The target is a DUF551 domain-containing protein from Stenotrophomonas.

Target sequence: MSKESIEQRARELLAECARKIGQPEYAYHVGCGGDLDLEDQALIETLMVALTPQWQPIESAPKGQEVLVWRTDQGVFIAMIATPDMVMSESDIEECCLPEDFEEWYCEAWGWLEDDLRPTRWMPKPAEPEAV

Starting nanobody, numbered sequentially along the chain: QVQLQESGGGLVQAGGSLRLSCAASGTISDINRMGWYRQAPGKERELVAGINPFGETAYADSVKSRFTISRDNAKNTVYLQMNSLKPEDTAVYYCAAKRKHIPYARYWGQGTQVTVSS

Backbone model:
Amino acid sequence: MSKESIEQRARELLAECARKIGQPEYAYHVGCGGDLDLEDQALIETLMVALTPQWQPIESAPKGQEVLVWRTDQGVFIAMIATPDMVMSESDIEECCLPEDFEEWYCEAWGWLEDDLRPTRWMPKPAEPEAV
Amino acid sequence: QVQLQESGGGLVQAGGSLRLSCAASGTISDINRMGWYRQAPGKERELVAGINPFGETAYADSVKSRFTISRDNAKNTVYLQMNSLKPEDTAVYYCAAKRKHIPYARYWGQGTQVTVSS
């Protein structure tokens, strides 16, 4: 989704609010791309952030917790930056002679994702539905 | 355990073509990416081409545009189409499959000789 498309969606939300409070001329102005004052520009920018998919560069991902990740060709899947003790047996760890501080992306379906399997974007997993 | 069975090597004239095949069998759920390495006499083993489970490919610069790797997931087989062969392509070619759950670990084939005569 382009920045211009996201801006227009934000403007449509603001226009809808304006109609609800009885300001149809302002709603038309905003919805058609009219100039905004400083306060309304800040509102539009805030709405654009909320409407933008929150995919982040992979370098900012937290360690040791499952997140949503993305890569071209695979799409979206679940992975985490793991250490060997999280997913490997002690005998396999001893056999591999890995560095003590080894860590890498891991997912259940594809295993360790070093090199050409690494995801390039991440975002937090949604909270599970409330059980309480 | 995974076994890799290579075929398709041989002697070919410069400018000619060969197609290598590598069929994987055994615990195929234990592998993700597959590829080809080569080792010429007196040189270190080098990556030639690789293909991951998502279909992305990688090539050594020296073979780019001349070699093509492909994968038939139904047969657990990878192919290396080698075109415009040069004498410097002469080497033993090894199939390799990365172990899914062990970092950097690979299963290896026994190797197949490719000889390109001038």

All structures and binding outcomes here are computed predictions, not assay results.

The first mutant carries K98R in CDR3 and is predicted to outperform the starting nanobody. The lysine packs against target E114 and forms a salt bridge with it; the arginine keeps the bridge, and the pose shifts. In the new pose, binder R33 hydrogen-bonds to the backbone of target W110 and W112, while binder N52 trades the backbone of target D116 for that of A109. Arginine's longer reach and broader charged group may allow this better seating. K98R becomes the working design.

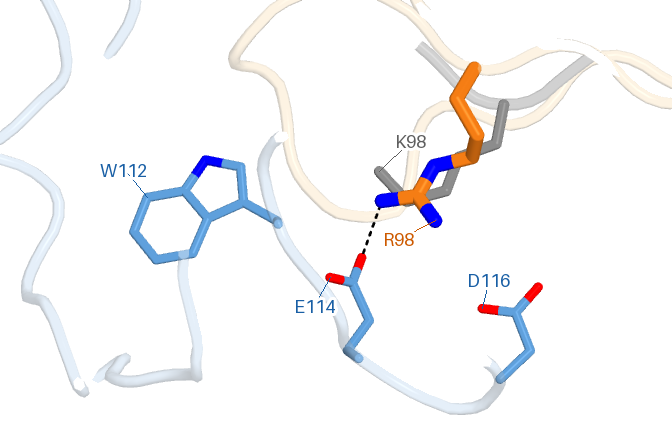
K98R near target W112, E114 and D116, with the old side chain in gray, the new one in orange and target residues in blue. The close-ups each come from a single predicted structure, whose polar contacts are dashed; the description keeps to bonds found in a majority of the models.

With F54D+R98K+Y104G, the binder is predicted to underperform the working design. No reliable pose emerges, so only the old contacts can guide interpretation. F54 in CDR2 rests on target A109, and Y104 in CDR3 lies against target L98, F102 and E114. Removing both rings plausibly costs nonpolar contact, and R98K also undoes the previous gain. The shares cannot be separated, and the working design stays.

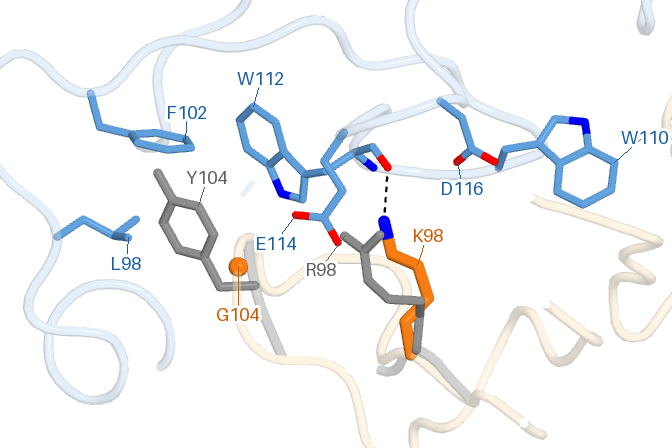
R98K and Y104G near target L98, F102, W110, W112, E114 and D116.

Against the working design, R33N+R98L is expected to bind far worse, and the model cannot place it with confidence. R33 in CDR1 pairs with target D116, packs against W110 and hydrogen-bonds to the target backbone, while R98 pairs with target E114. Neither asparagine nor leucine can form a salt bridge, so this acidic loop probably loses two important partners at once. Both arginines are retained.

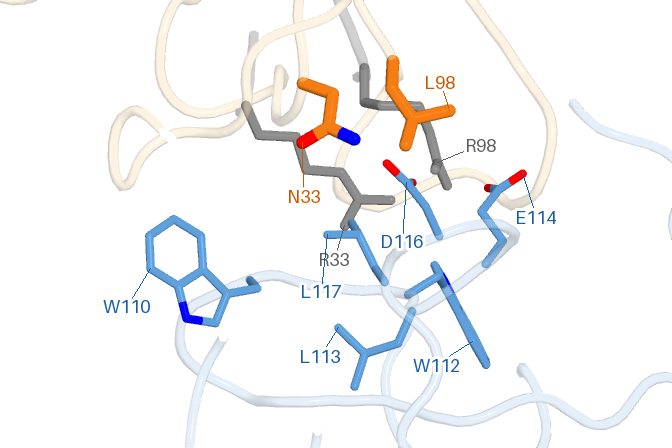
R33N and R98L near target W110, W112, E114 and D116.

Y59R, in CDR2, weakens predicted binding. The tyrosine only grazes target D73, whereas the arginine hydrogen-bonds to it through backbone, without forming a salt bridge. Elsewhere, binder E56 settles against target W110, and binder K100 gains packing and a salt bridge with target E108. These added contacts do not explain the decline, and Y59 stays.

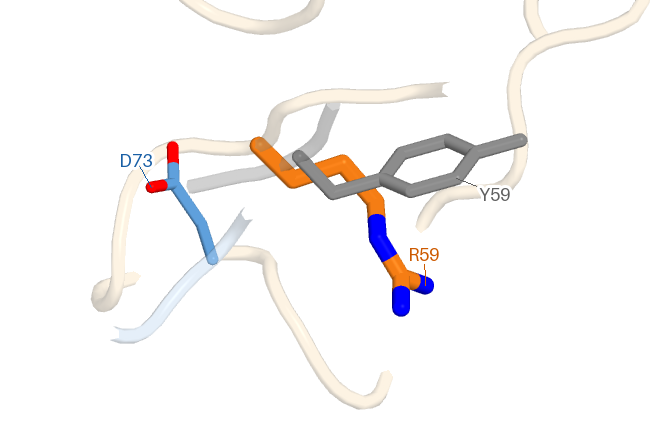
Y59R beside target D73.

The next mutant carries N52D+R106I and is predicted to fall far short of the working design, with no dependable pose. N52 in CDR2 packs against target W110 and hydrogen-bonds to the backbone of A109. Aspartate has a similar shape but lacks the amide donor, and it brings negative charge to an acidic surface. R106 in CDR3 only brushes target D115, though its positive charge may still help. Either replacement could be responsible, and neither is kept.

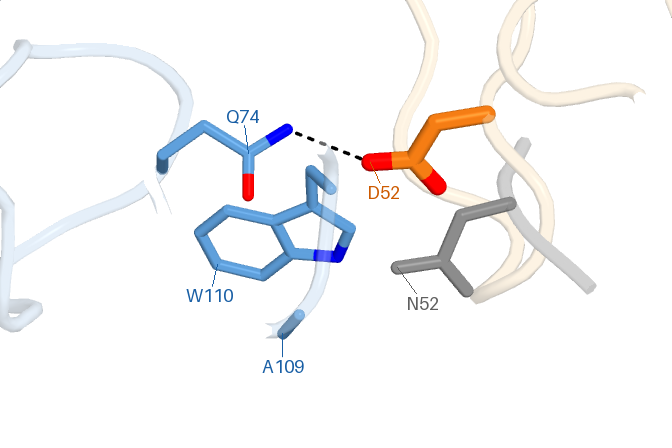
N52D near target Q74, A109 and W110.

With N52A alone, the modelled binder underperforms the working design. Alanine holds no lasting contact with the target, giving up both the hydrogen bond to A109 and the packing against W110. This isolated change suggests that the asparagine is useful in its own right, as a compact donor that reaches the target backbone. N52 is retained.

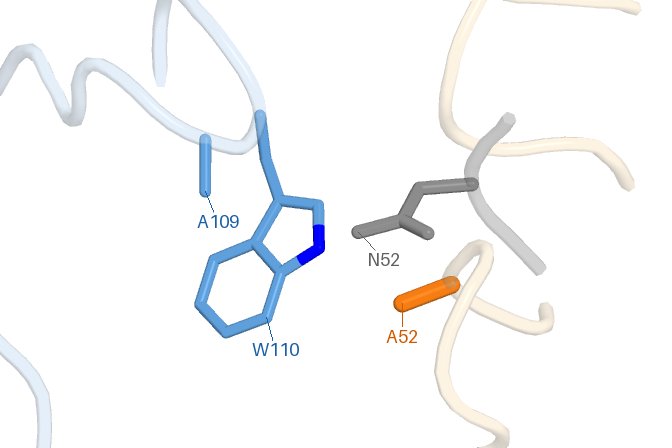
N52A near target A109 and W110.

Relative to the working design, A58Q in CDR2 is predicted to bind worse. The alanine sits against target W110; the glutamine instead hydrogen-bonds to target D73. Binder N32 also gains a hydrogen bond to the backbone of target A109, and binder E56 and R98 pick up packing on target W110 and L117, respectively. Trading a nonpolar contact with the tryptophan for a polar one may be a poor exchange, although the contacts do not settle this. A58Q is dropped.

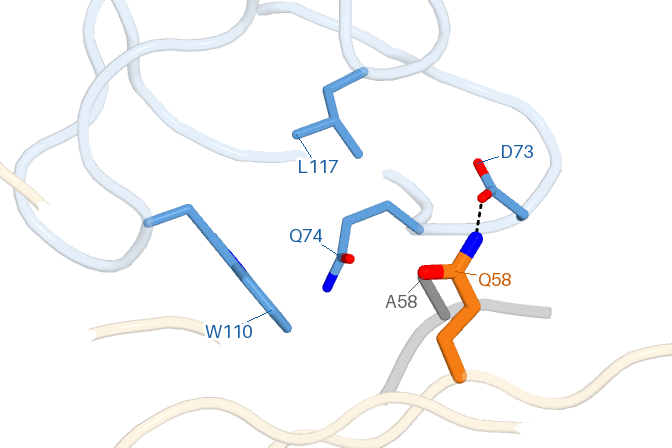
A58Q near target D73, Q74, W110 and L117.

G50I+R98L+Y104I greatly weakens computed binding and leaves the pose unresolved. G50 in CDR2 has only marginal contact with target W110, so there is little to lose there directly. R98L, however, removes the charge that pairs with target E114, and Y104I puts a smaller, branched side chain where a ring meets target L98 and F102. The CDR3 losses are plausible causes, but G50I cannot be judged separately. The working design is unchanged.

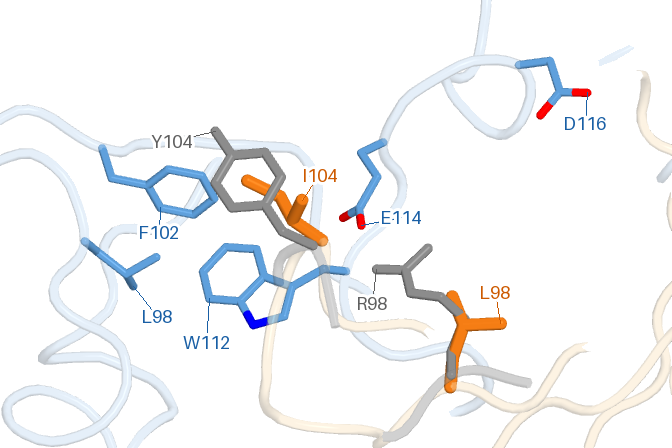
Y104I and R98L near target L98, F102, W112, E114 and D116.

This mutant carries E56K+Y104S and is expected to underperform the working design by a wide margin. It finds no convincing pose. E56 in CDR2 lies only loosely near target Q74, A109 and W110, while Y104 is well engaged with target L98, F102 and E114. Serine could in principle keep the backbone hydrogen bond to E114 but cannot supply the ring's surface. That loss is the likelier cause, though the charge reversal may contribute. Neither replacement is adopted.

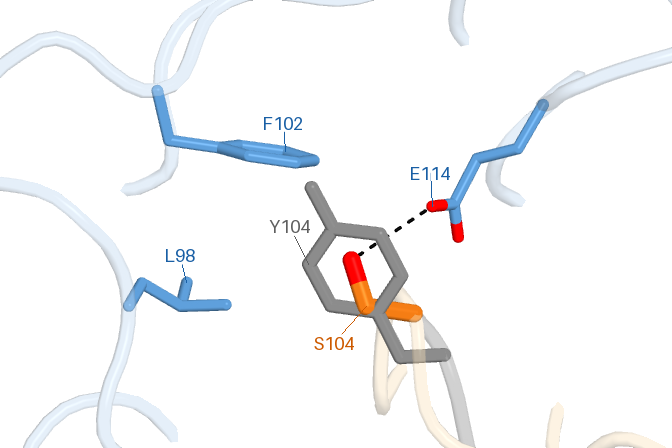
Y104S near target L98, F102 and E114.

With R33E+A58L, predicted binding falls far below that of the working design, and the binder's placement is again uncertain. Glutamate puts a negative charge where R33 pairs with target D116, and it cannot donate the hydrogen bonds to the backbone of target W110 and W112. Repulsion and lost anchoring could account for the result, obscuring any effect of leucine in place of the alanine against W110. Both are discarded.

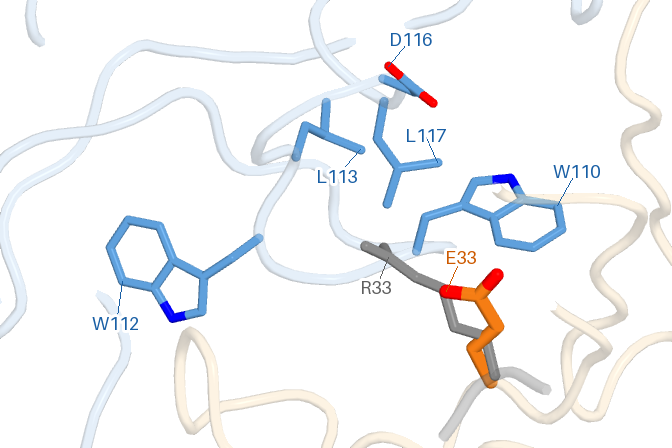
R33E near target W110, W112, D116 and L117.

Compared with the working design, G50Y+A58I is predicted to bind better. Where glycine scarcely reaches target W110, Y50 packs against W110 and D116 and hydrogen-bonds to D116. I58 keeps the alanine's contact with W110 and extends to target D73, Q74 and L117. Binder R98 adds a salt bridge to target D116 and a hydrogen bond to the backbone of E114, and binder N32 bonds to the backbone of target A109. The larger side chains appear to fill space around the tryptophan, with the tyrosine hydroxyl suiting the nearby carboxylate. The credit is shared, and both join the working design.

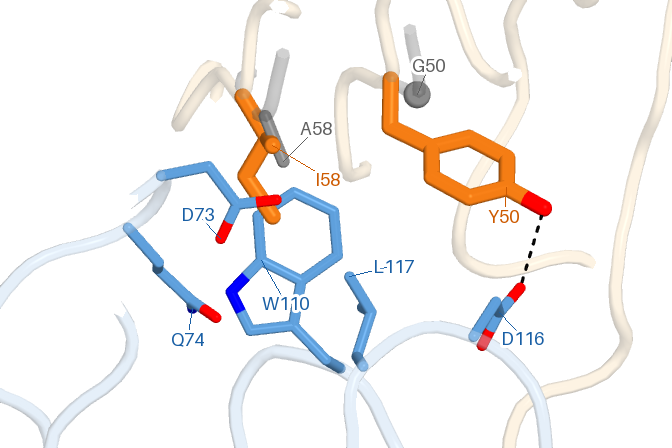
A58I and G50Y near target D73, Q74, W110, D116 and L117.

D30G+E56I+H101K strengthens predicted binding. Position 30 in CDR1 has no persistent target contact before or after. I56 packs against target W110, which the glutamate only skims, and binder Y50 gains contact with target L117. In CDR3, K101 gives up the histidine's hydrogen bonds to target Y106 and the backbone of V87 but keeps its own backbone bond to W112. Removing two acids and adding a base may suit this acidic target, as may more nonpolar cover for W110. No replacement is isolated, and all three are carried forward.

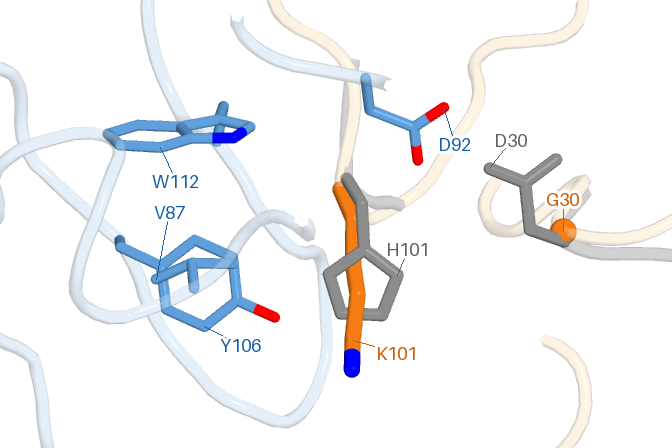
H101K and D30G, shown with target V87, D92, Y106 and W112.

Here the binder carries R33L+K101I and is predicted to perform far worse than the working design. L33 still touches target W110 but loses the arginine's salt bridge to D116, its hydrogen bonds to the target backbone and its contact with L117. Binder Y50 loses its W110 packing and D116 hydrogen bond, and binder N52 its bond to target A109. I101 keeps the backbone bond to target W112 and adds packing on M88 and Y106, while binder N32 gains a bond to the backbone of W110. These gains apparently cannot offset the broken polar network and two lost positive charges. The working design stands.

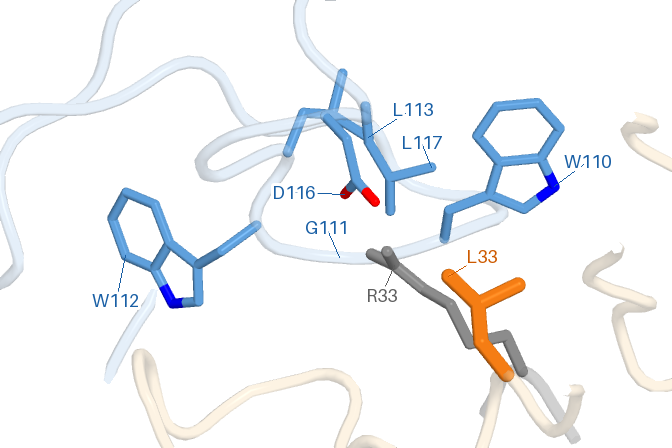
R33L near target W110, G111, W112, D116 and L117.

With R33Y+I58L+K101H, the binder is expected to underperform the working design severely. Of the arginine's contacts, Y33 retains only target L117. L58 touches target D116 instead of D73, Q74, W110 and L117, while H101 recovers its hydrogen bond to target Y106. Binder N32 loses its bond to target A109, framework Y37 its bond to D116, and Y50 its packing on W110. A ring seems unable to stand in for the charged donor at 33, although the other replacements may share the cost. None is kept.

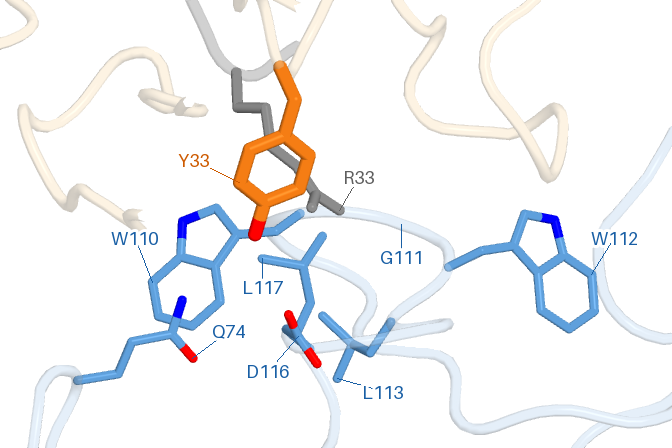
R33Y near target Q74, W110, W112, D116 and L117.

Against the working design, R98G+P103Y+Y104L binds far worse in the prediction and yields no trustworthy pose. Glycine removes the side chain that bridges target E114 and D116. P103 nestles among target M88, L98, F102 and W112, where tyrosine may be too bulky, and leucine at 104 removes the ring lying against target L98 and F102. Both the charged and nonpolar contacts of CDR3 are probably disturbed, and the mutant is set aside.

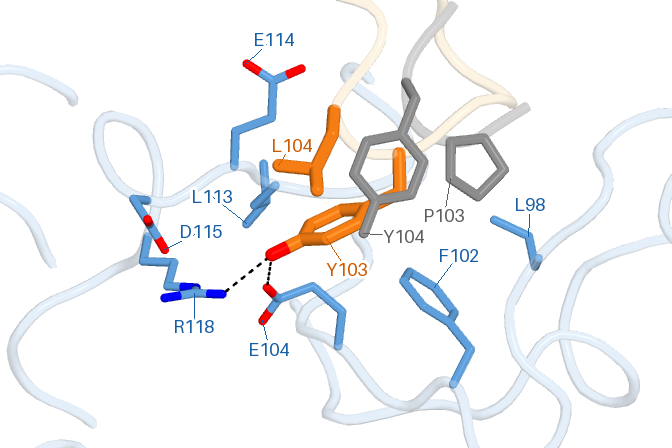
P103Y and Y104L near target L98, F102, E104 and E114.

I56D+P103I sharply weakens predicted binding. D56 still touches target W110, but restores a negative charge where a nonpolar side chain sat. I103 keeps the proline's neighbours and also reaches target E104 and E114, yet binder I102 loses contact with target C96, and binder R106 loses its salt bridge to target D116. Proline may hold CDR3 in a shape that isoleucine does not, though the aspartate could also account for the decline. The working design is retained.

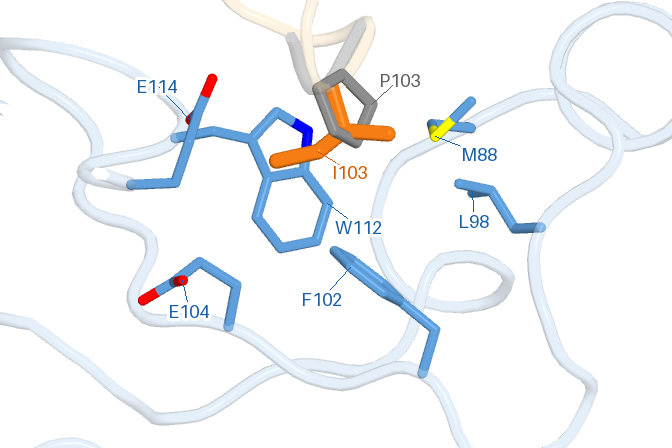
P103I near target M88, L98, F102, E104, W112 and E114.

The best design overall carries D30G+G50Y+E56I+A58I+K98R+H101K. It is predicted to bind far better than the starting nanobody, with moderate confidence in the modelled interface.

Final sequence: QVQLQESGGGLVQAGGSLRLSCAASGTISGINRMGWYRQAPGKERELVAYINPFGITIYADSVKSRFTISRDNAKNTVYLQMNSLKPEDTAVYYCAARRKKIPYARYWGQGTQVTVSS

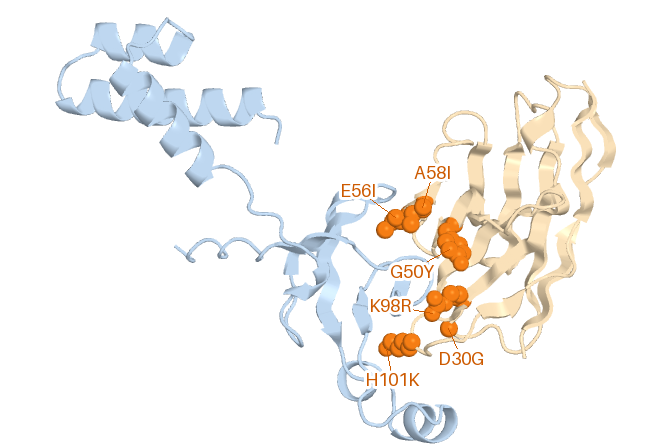
The final complex, with the target in pale blue, the binder in pale orange and side chains that differ from the start as orange spheres.

The predictions favor a binder that meets the target's acidic loop with positive charge and hydrogen-bond donors. Binder R33 and R98 engage target D116 and E114 and the nearby backbone, supported by binder Y37, Y50 and R106 at D116 and by binder K100 at target E108. Around target W110, the favored arrangement is tyrosine at binder position 50 and isoleucines at 56 and 58, with N32 and N52 bonding to the backbone of target A109. In CDR3, binder I102, P103 and Y104 cover the largely nonpolar patch of target M88, C96, L98, F102 and W112, while K100 and K101 make backbone bonds to W112.

The predictions argue against replacing R33, R98, P103 or Y104 and against adding acids to CDR2, though most of that evidence comes from combined replacements. Single replacements support arginine over lysine at 98 and disfavor alanine at 52, glutamine at 58 and arginine at 59. Extra contacts alone do not ensure better predicted binding; the favored designs add packing around target W110 while keeping the charged anchors in place.